# Side-chain replacements in a minibinder against UreD

The binder covers a surface of the actinomycete urease accessory protein UreD made up of a largely hydrophobic helix, an exposed strand edge, and neighboring strands and loops bearing charged side chains. All structures and effects on binding here are computed predictions, not measurements.

Target sequence: MVRANELSTVAILDGLRAGRSWIAESATVELAFTASAGGRRAGSGERLATRGEAAVVRVKVRGVPSGTVSLHTEAGTAHRAALPDTGAGAVEWRTGADESGFVRVEVRHSHGHMAARGNPVILG

Starting binder, 92 residues: RTIIVNVEVDPANPNADPDEVDAEVAYAPLVDDDGEGFDGVDQLGLLIPLEDGRLVAYRVDADGREIPVTISRIERLPSEPGSVIARLAIDV

Here is the predicted structure of the unmutated complex.
């Protein structure tokens, strides 16, 4: 049996409808955004079953020298971290479903313009 | 200007009939929900033309007009086992 449904127009639109997407301003900007709890993990548009455990949010960025990573919840900006002048960095932030119902990520250039954005991970 | 949209494609995706993809997908927002986005792009929509199965993209300007934009490249990138990332290069 062949796993043949890797990339079709319908599958792409389904992923977009589900919010399993993240956007970068150019090909040189890369964003990876995941959350994990107890060996389970979820990305943009997915739900992470935390089961009372802490959720570790991890963001990796390339291509945004001296930029800023911001993590947002329903309470507003919950965490902010600076990227090095090389433009590549990793950010970790720990939360729980009792504090954060979702987490989404924004990455901005040093001059404030949006460089990348990831749709939320739902915690619960 | 070229914006990159990355989409996780799930192999368990329920296969909709391509001939029945409707306009509702065309208005799904790909940018933030508060109207702040990339410079000069307020909203990006994607839809499938029913006649030929190609993805068509547009942006929405401040007047609400849909302005066609070009999807210049679609790449398949590896992801978790059983998944792939579709990377769309969109010239806005």
């Amino acid at each position: 049996m062949v796993r043949a449904n890797e990339l079709s127009t319908v599958a792409i639109l389904d992923g977009l409808r589900a919010g399993r997407s993240w956007i970068a301003e150019s090909a040189t900007v890369e964003l990876a955004f995941t959350a994990s709890a107890g060996g389970r993990r979820a990305g943009s548009g997915e739900r992470l079953a935390t089961r009372g455990e802490a959720a570790v949010v991890r963001v990796k960025v390339r291509g945004v020298p001296s930029g800023t990573v911001s993590l947002h919840t329903e309470a507003g900006t919950a965490h902010r971290a600076a990227l090095p002048d090389t433009g590549a960095g990793a950010v970790e932030w720990r939360t729980g479903a009792d504090e954060s119902g979702f987490v989404r990520v924004e990455v901005r250039h040093s001059h404030g313009h949006m460089a990348a954005r990831g749709n939320p991970v739902i915690l619960g | 200007r070229t914006i990159i949209v990355n989409v996780e494609v799930d192999p368990a995706n329920p296969n909709a009939d391509p001939d029945e993809v409707d306009a509702e997908v065309a208005y799904a927002p790909l940018v933030d929900d508060d109207g702040e986005g990339f410079d000069g792009v307020d909203q990006l929509g994607l839809l499938i033309p029913l006649e030929d199965g190609r993805l068509v993209a547009y942006r929405v300007d401040a007047d609400g007009r849909e302005i066609p934009v070009t999807i210049s490249r679609i790449e398949r990138l590896p992801s978790e086992p059983g998944s792939v990332i579709a990377r769309l290069a969109i010239d806005v």

The binder's first strand pairs with the target backbone at Arg20, Trp22 and Ala24, while its nonpolar side chains cover the target helix, Thr9 to Arg17. Each variant is compared with the reference, the best design so far, which is initially the starting binder.

## 1. Val25Pro

Binder Val25, in a loop, grazes target Arg17. Mutant Val25Pro; predicted target binding is greatly diminished.

Pro25 has no steady contact and the binder shifts. Its Asp34 gains a salt bridge to target Arg117, but its Asn6 loses a hydrogen bond to target Trp22 and its Pro18 leaves target Val10. Proline's rigidity may suit the loop poorly in this sequence background.

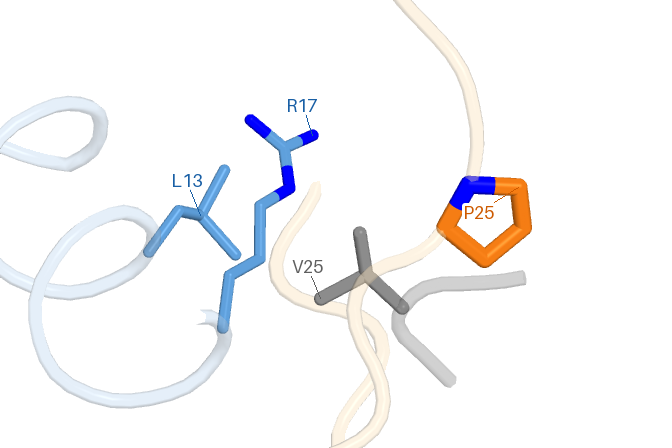
Val25Pro near target Leu13 and Arg17, with the old side chain gray, the new one orange and target residues blue. Throughout, dashed lines are the polar contacts of just the one model drawn; some don't hold up in repeat predictions, and the text doesn't count them.

## 2. Ala86Thr

Ala86, on binder strand 7, rests against target Ile12. In our computational screen, Ala86Thr is predicted to weaken binding severely.

The binder can no longer be placed reliably. A branched, polar side chain probably does not fit where the methyl group sat.

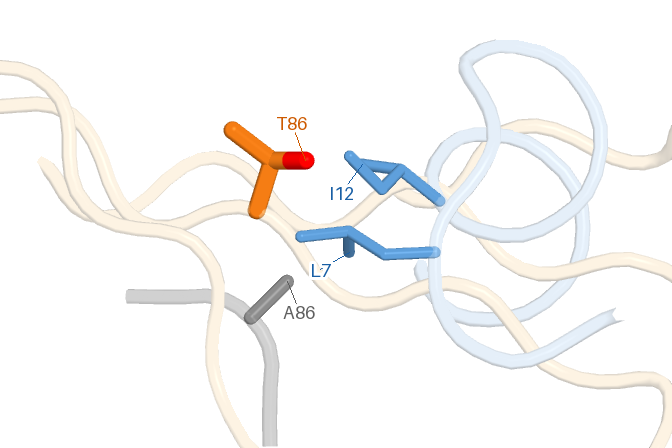
Ala86Thr laid onto the reference pose, with target Leu7 and Ile12.

## 3. Asp33Lys and Ile85Tyr

Binder loop residue Asp33 brushes target Arg117, and Ile85 on strand 7 lies against target Trp22. Predicted verdict for this variant: a greatly impaired binder.

No dependable complex emerges. Lysine may repel the arginine, or tyrosine may crowd the tryptophan, but the effects cannot be separated.

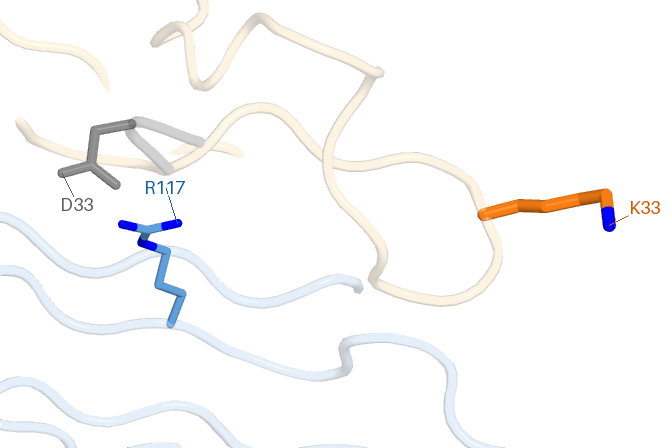
Asp33Lys laid onto the reference pose, beside target Arg117.

## 4. Pro81Ile

Pro81 sits in a binder loop without lasting target contact. Mutant Pro81Ile; modelled binding is sharply diminished.

The binder's placement becomes uncertain. Contacts do not explain this, though proline may help shape the loop leading into strand 7.

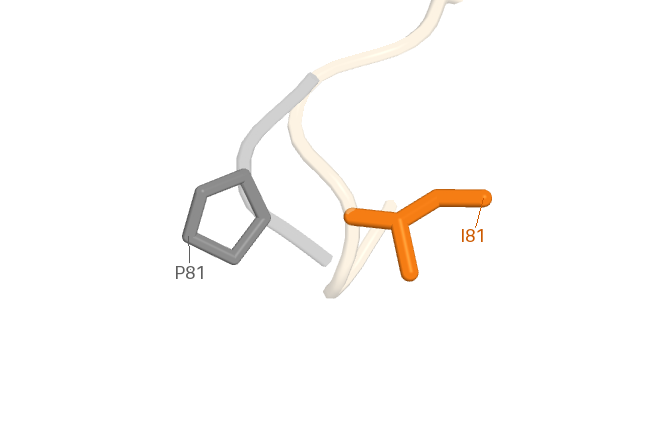
Pro81Ile laid onto the reference pose, with no target residue near enough to draw.

## 5. Ala28Val and Gly53Arg

Ala28, on binder strand 2, has no steady contact, while the backbone of loop residue Gly53 hydrogen-bonds to target Thr9. Our screen predicts that the pair strengthens binding, and both replacements enter the reference.

Val28 reaches target Ile23, whereas Arg53 only skims target Thr9. Binder Ala26 now meets target Leu16, and the backbones of binder Glu24 and Pro29 bond to target Arg17 and Arg117, respectively. Binder Val5 and Pro18 lose their packing. Valine's added nonpolar surface is a plausible cause of the gain, but neither replacement is tested alone.

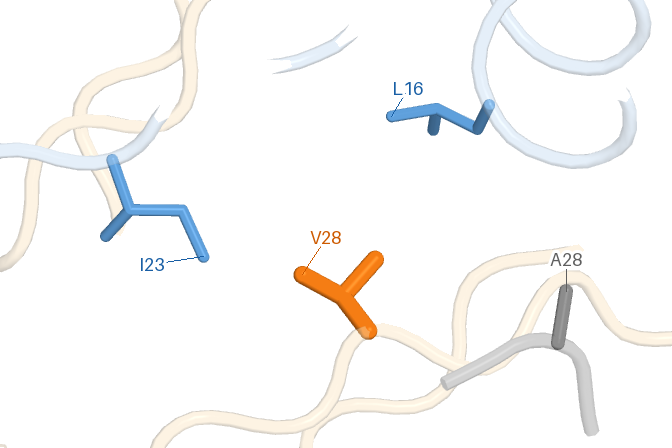
Ala28Val with target Leu16 and Ile23, the old binder laid onto the new pose.

## 6. Asn6Ser

Asn6, on binder strand 1, lies against target Trp22 and hydrogen-bonds to its backbone through both main chain and side chain. Predicted verdict for Asn6Ser: a roughly equivalent binder, so the reference stands.

Serine keeps the backbone pairing and packing but loses the side-chain bond, and binder Ile4 loses its packing on target Ala24. The strand pairing probably matters more than the extra bond.

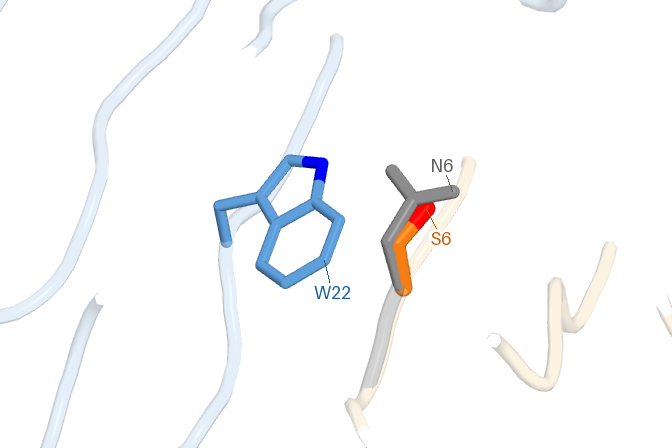
Asn6Ser beside target Trp22.

## 7. Val9Arg and Arg76Phe

Val9, on binder strand 1, contacts target Ala11 and Ile12, and Arg76 on strand 6 contacts target Ala4 and Leu7. Mutant Val9Arg with Arg76Phe; computed binding is greatly diminished.

No reliable arrangement is found. A long, charged side chain against the nonpolar helix face is a likely problem, although phenylalanine may contribute.

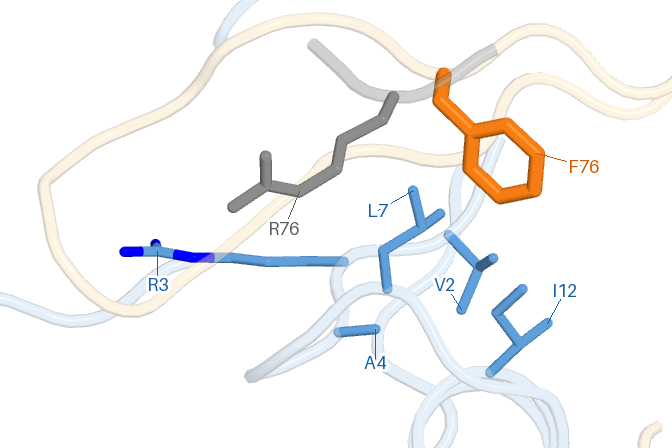
Arg76Phe with target Val2, Arg3, Ala4, Leu7 and Ile12.

## 8. Glu36Phe and Leu46Ile

Binder loop residue Glu36 forms a salt bridge with target Arg108, and Leu46 on strand 3 touches target Leu16. In our screen, the pair is predicted to leave binding about unchanged and is not kept.

Phe36 only brushes target Arg108 and Met114, Ile46 retains the leucine contact, and binder Ala26 gains contact with target Arg17. The salt bridge appears dispensable, unless the other changes offset its loss.

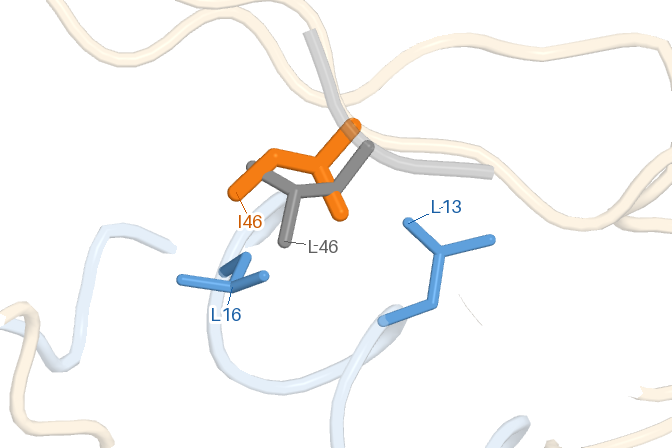
Leu46Ile near target Leu13 and Leu16.

## 9. Ile3Lys and Val9Tyr

On binder strand 1, Ile3 lies against target Glu25, and Val9 against target Ala11 and Ile12. Predicted verdict for this entry: a severely impaired binder.

The complex is too uncertain for contacts to be read. Both variants that enlarge Val9 fare badly, suggesting limited room there, though each carries a second replacement.

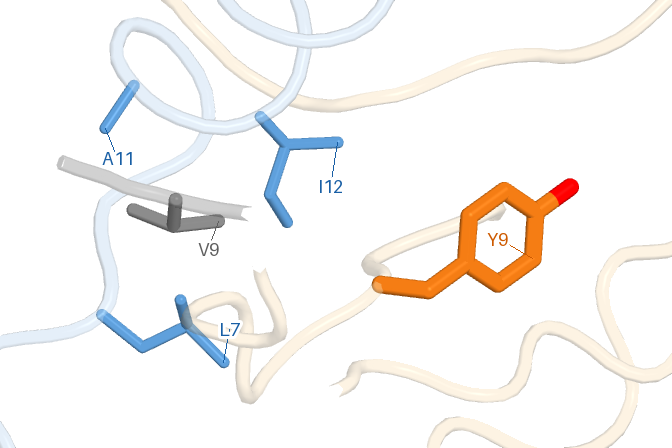
Val9Tyr laid onto the reference pose, with target Leu7, Ala11 and Ile12.

## 10. Val7Trp

Val7, on binder strand 1, sits over target Gly15 and Leu16. Mutant Val7Trp; expected binding falls steeply.

The binder finds no convincing position. The target's glycine presumably lets the helix approach closely, leaving space for valine but not an indole ring.

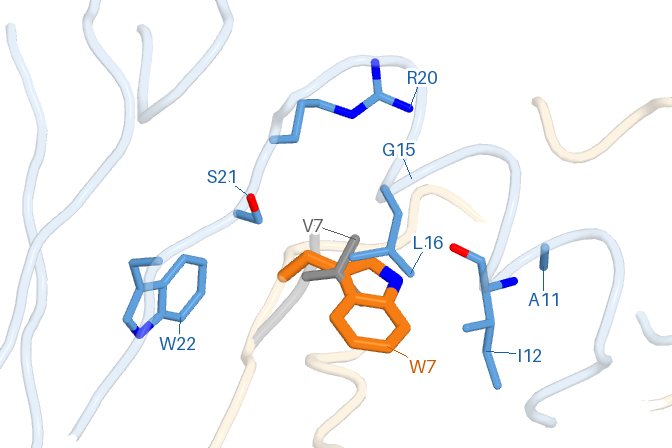
Val7Trp among target residues including Gly15, Leu16 and Trp22.

## 11. Phe38Pro

Binder loop residue Phe38 spreads across target Ile23 to Glu25 and Met114 to Arg117. Our screen predicts that Phe38Pro leaves binding essentially unchanged, and the reference keeps phenylalanine.

Pro38 merely grazes target Glu25. Binder Ile4 loses contact with target Ser26, and binder Glu36 loses its salt bridge. The contacts do not explain this tolerance; the ring may contribute less than its footprint suggests.

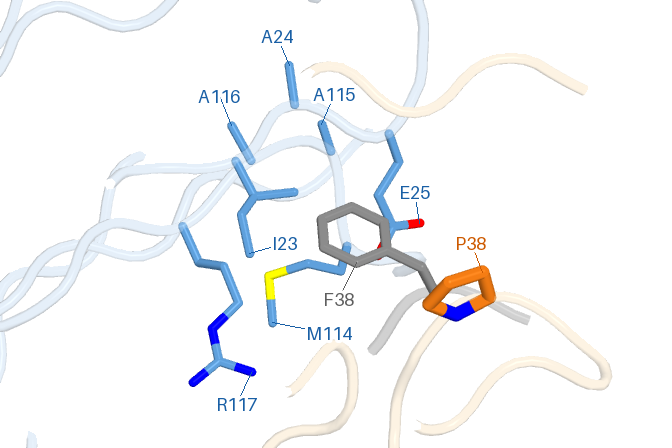
Phe38Pro with target Ile23 to Glu25 and Met114 to Arg117.

## 12. Ile74Phe

Ile74, on binder strand 6, only just reaches target Leu7 and Ile12. Predicted verdict for Ile74Phe: an impaired binder.

Phe74 presses against both, and binder Arg1 gains a salt bridge to target Glu25. However, binder Leu88 leaves target Ile12, and binder Glu24 loses its bond to target Arg17. The ring may win local contact by disturbing the fit along the helix.

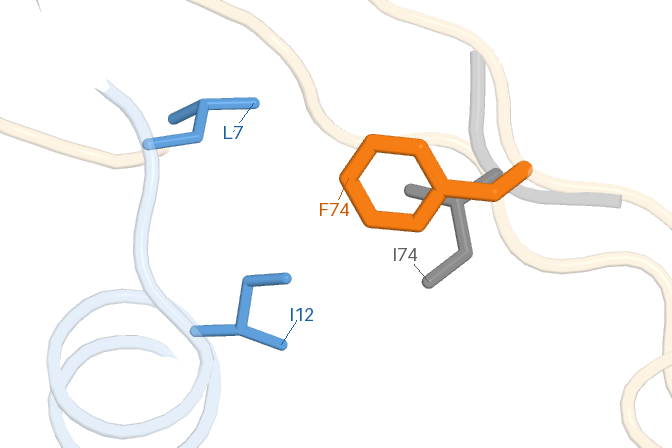
Ile74Phe beside target Leu7 and Ile12.

## 13. Ala26Ile and Phe38Asp

Ala26, on binder strand 2, touches target Leu16, and binder Phe38 covers the patch around target Ile23 and Ala115. Mutant Ala26Ile with Phe38Asp; predicted binding is diminished.

Ile26 reaches target Leu13, Leu16 and Arg17, while Asp38 holds no contact. In the binder, Pro18 regains packing, Ile4 loses some, and Glu24 loses its bond to target Arg17. Either bulk at the helix or charge near a largely nonpolar patch could be responsible.

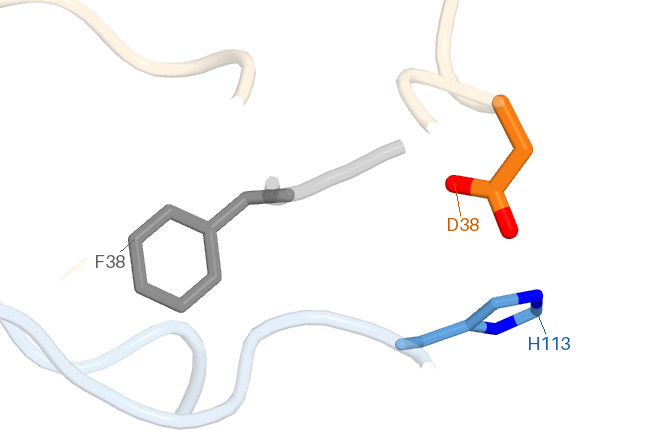
Phe38Asp near target His113, the old binder laid onto the new pose.

## 14. Leu30Val and Phe38Tyr

Binder loop residues Leu30 and Phe38 both touch target Ile23, the ring also covering the adjoining patch. In our screen, this pair is predicted to weaken binding greatly.

Val30 only skims target Ile23 and Arg117, and Tyr38 retains just target Glu25. Binder Glu36 loses its salt bridge, although binder Asp32 escapes the like charge of target Glu106. Since proline is tolerated at position 38, lost ring contacts seem an insufficient explanation; the shorter residue 30 or the added hydroxyl may matter.

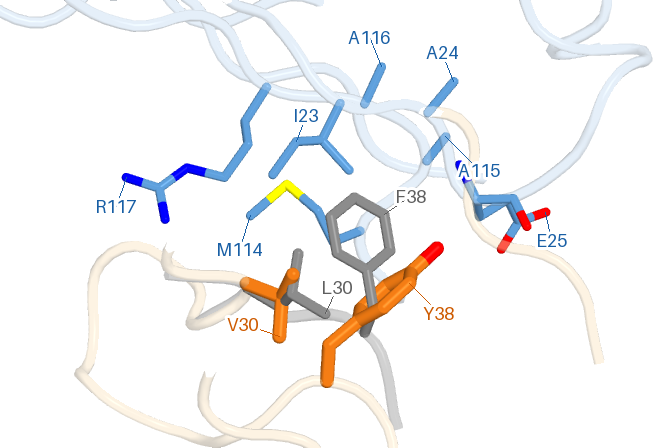
Phe38Tyr and Leu30Val with target Ile23 to Glu25 and Met114 to Arg117.

## 15. Leu88Val

Leu88, on binder strand 7, leans on target Ile12. Predicted verdict for Leu88Val: a comparable binder, not carried forward.

Valine scarcely reaches that isoleucine, suggesting that close packing from this position is not essential.

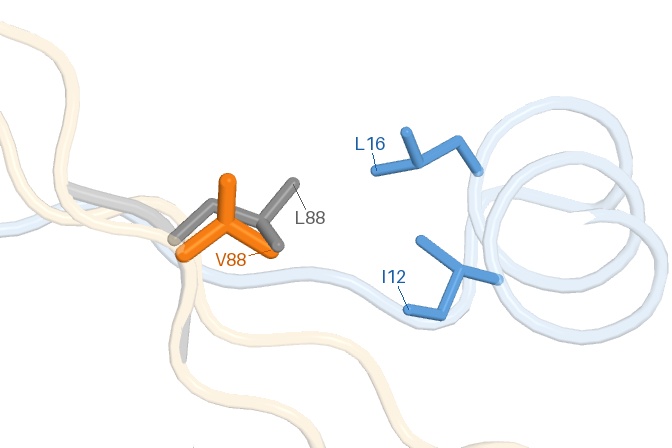
Leu88Val near target Ile12 and Leu16.

## 16. Arg76Pro

Arg76, on binder strand 6, lies against target Ala4 and Leu7. Mutant Arg76Pro; modelled binding is roughly preserved, and the reference stays.

Proline keeps the contact with target Leu7. The arginine thus seems unnecessary, which points toward Val9Arg in variant 7 without clearing phenylalanine.

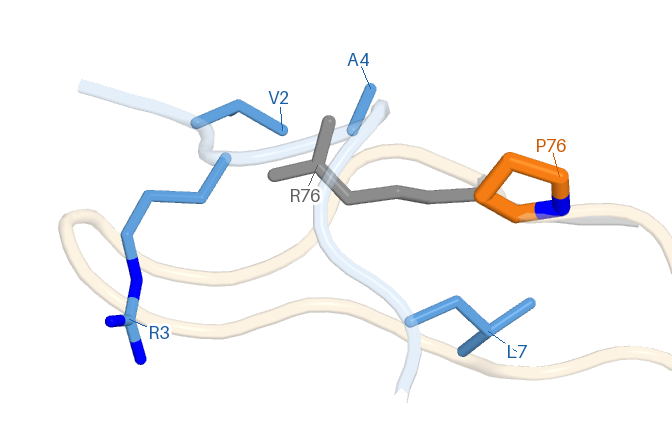
Arg76Pro with target Val2, Arg3, Ala4 and Leu7.

## 17. Ile48Thr and Leu55Asp

Binder Ile48, on strand 3, and loop residue Leu55 both cover target Thr9 and Leu13, with Ile48 also touching target Val10. Our screen predicts much weaker binding for this pair.

Thr48 keeps only target Leu13, and Asp55 has no lasting contact. The binder shifts, losing the contacts of its Ala26, Val28 and Pro29. Polar side chains probably cannot sustain this hydrophobic cover, though their separate shares are unknown.

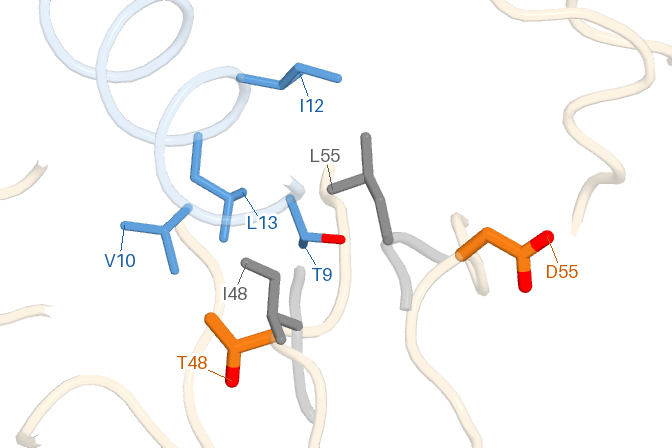
Ile48Thr and Leu55Asp with target Thr9, Val10, Ile12 and Leu13.

## 18. Glu24Leu and Arg87Lys

Binder loop residue Glu24 bonds through its backbone to target Arg17, while Arg87 on strand 7 makes no steady contact. Predicted verdict for this entry: a greatly impaired binder.

No trustworthy placement results. The contacts offer no clear reason, since leucine could make the same backbone bond. Losing a negative charge near the target arginine is one possibility.

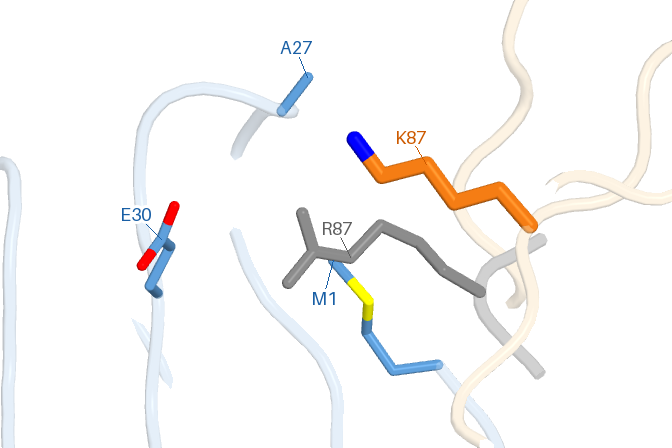
Arg87Lys with target Met1, Ala27 and Glu30.

## 19. Val25Pro

Binder loop residue Val25 still grazes target Arg17, now in a reference carrying Val28 and Arg53. Mutant Val25Pro; predicted target binding is enhanced, and the replacement is kept.

Pro25 only brushes target Leu13 and Arg17. Binder Ala26, Asp39 and Ile48 gain contacts with target Arg17, His113 and Leu16, respectively, while binder Phe38, Leu46 and Ile48 lose those with target Ala24, Leu16 and Thr9. The contrast with variant 1 suggests that stiffening this loop helps only once the earlier pair has adjusted how the binder sits.

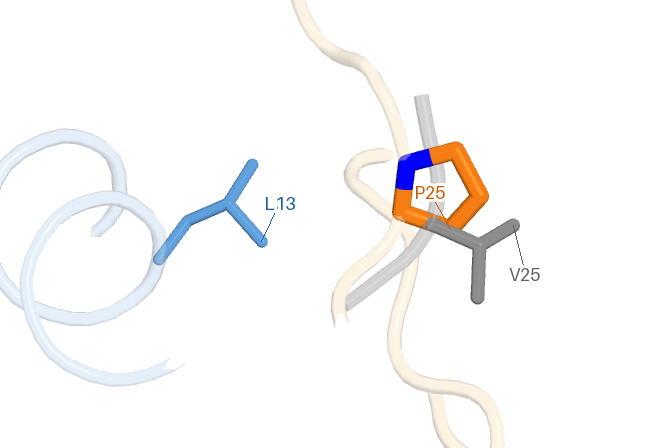
Val25Pro beside target Leu13.

## What this target wants from a binder

The best design combines Val25Pro, Ala28Val and Gly53Arg. It is predicted to bind far better than the start, with a confidently modelled interface.

Final sequence: RTIIVNVEVDPANPNADPDEVDAEPAYVPLVDDDGEGFDGVDQLGLLIPLEDRRLVAYRVDADGREIPVTISRIERLPSEPGSVIARLAIDV

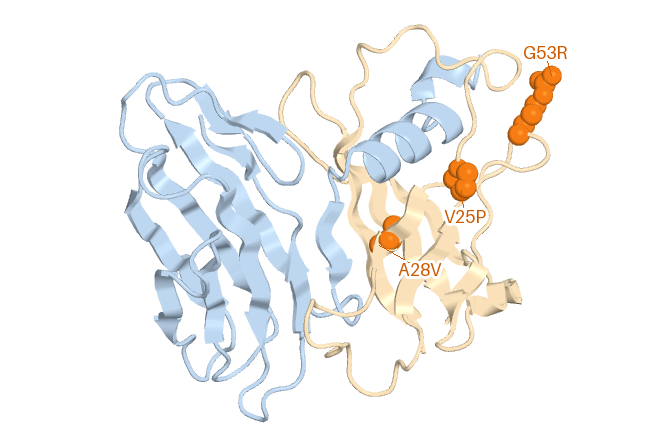
The final complex, with the target pale blue, the binder pale orange and side chains that differ from the start as orange spheres.

The predictions favor backbone pairing from binder positions 4, 6 and 8 to target Ala24, Trp22 and Arg20, alongside a closely fitted nonpolar cover for the helix. That cover uses compact side chains at binder Val7, Val9 and Ala86, and larger aliphatic ones at Ile48 and Leu55. Binder Val28 and Leu30 cover target Ile23, and binder Ile85 meets target Trp22. In the binder's loops, Pro81 is best retained, while Pro25 is favored only in the background carrying Val28 and Arg53.

Binder positions 6, 36, 46, 76 and 88 each accept a replacement with little predicted change. So does position 38 with proline, although the variants containing aspartate or tyrosine there fare worse. The predictions disfavor added bulk at binder positions 7, 74, 86 and probably 9, as well as polar residues at 48 and 55 together. They reward the fit of the whole binder along the helix and strand edge more than extra contact from any one side chain.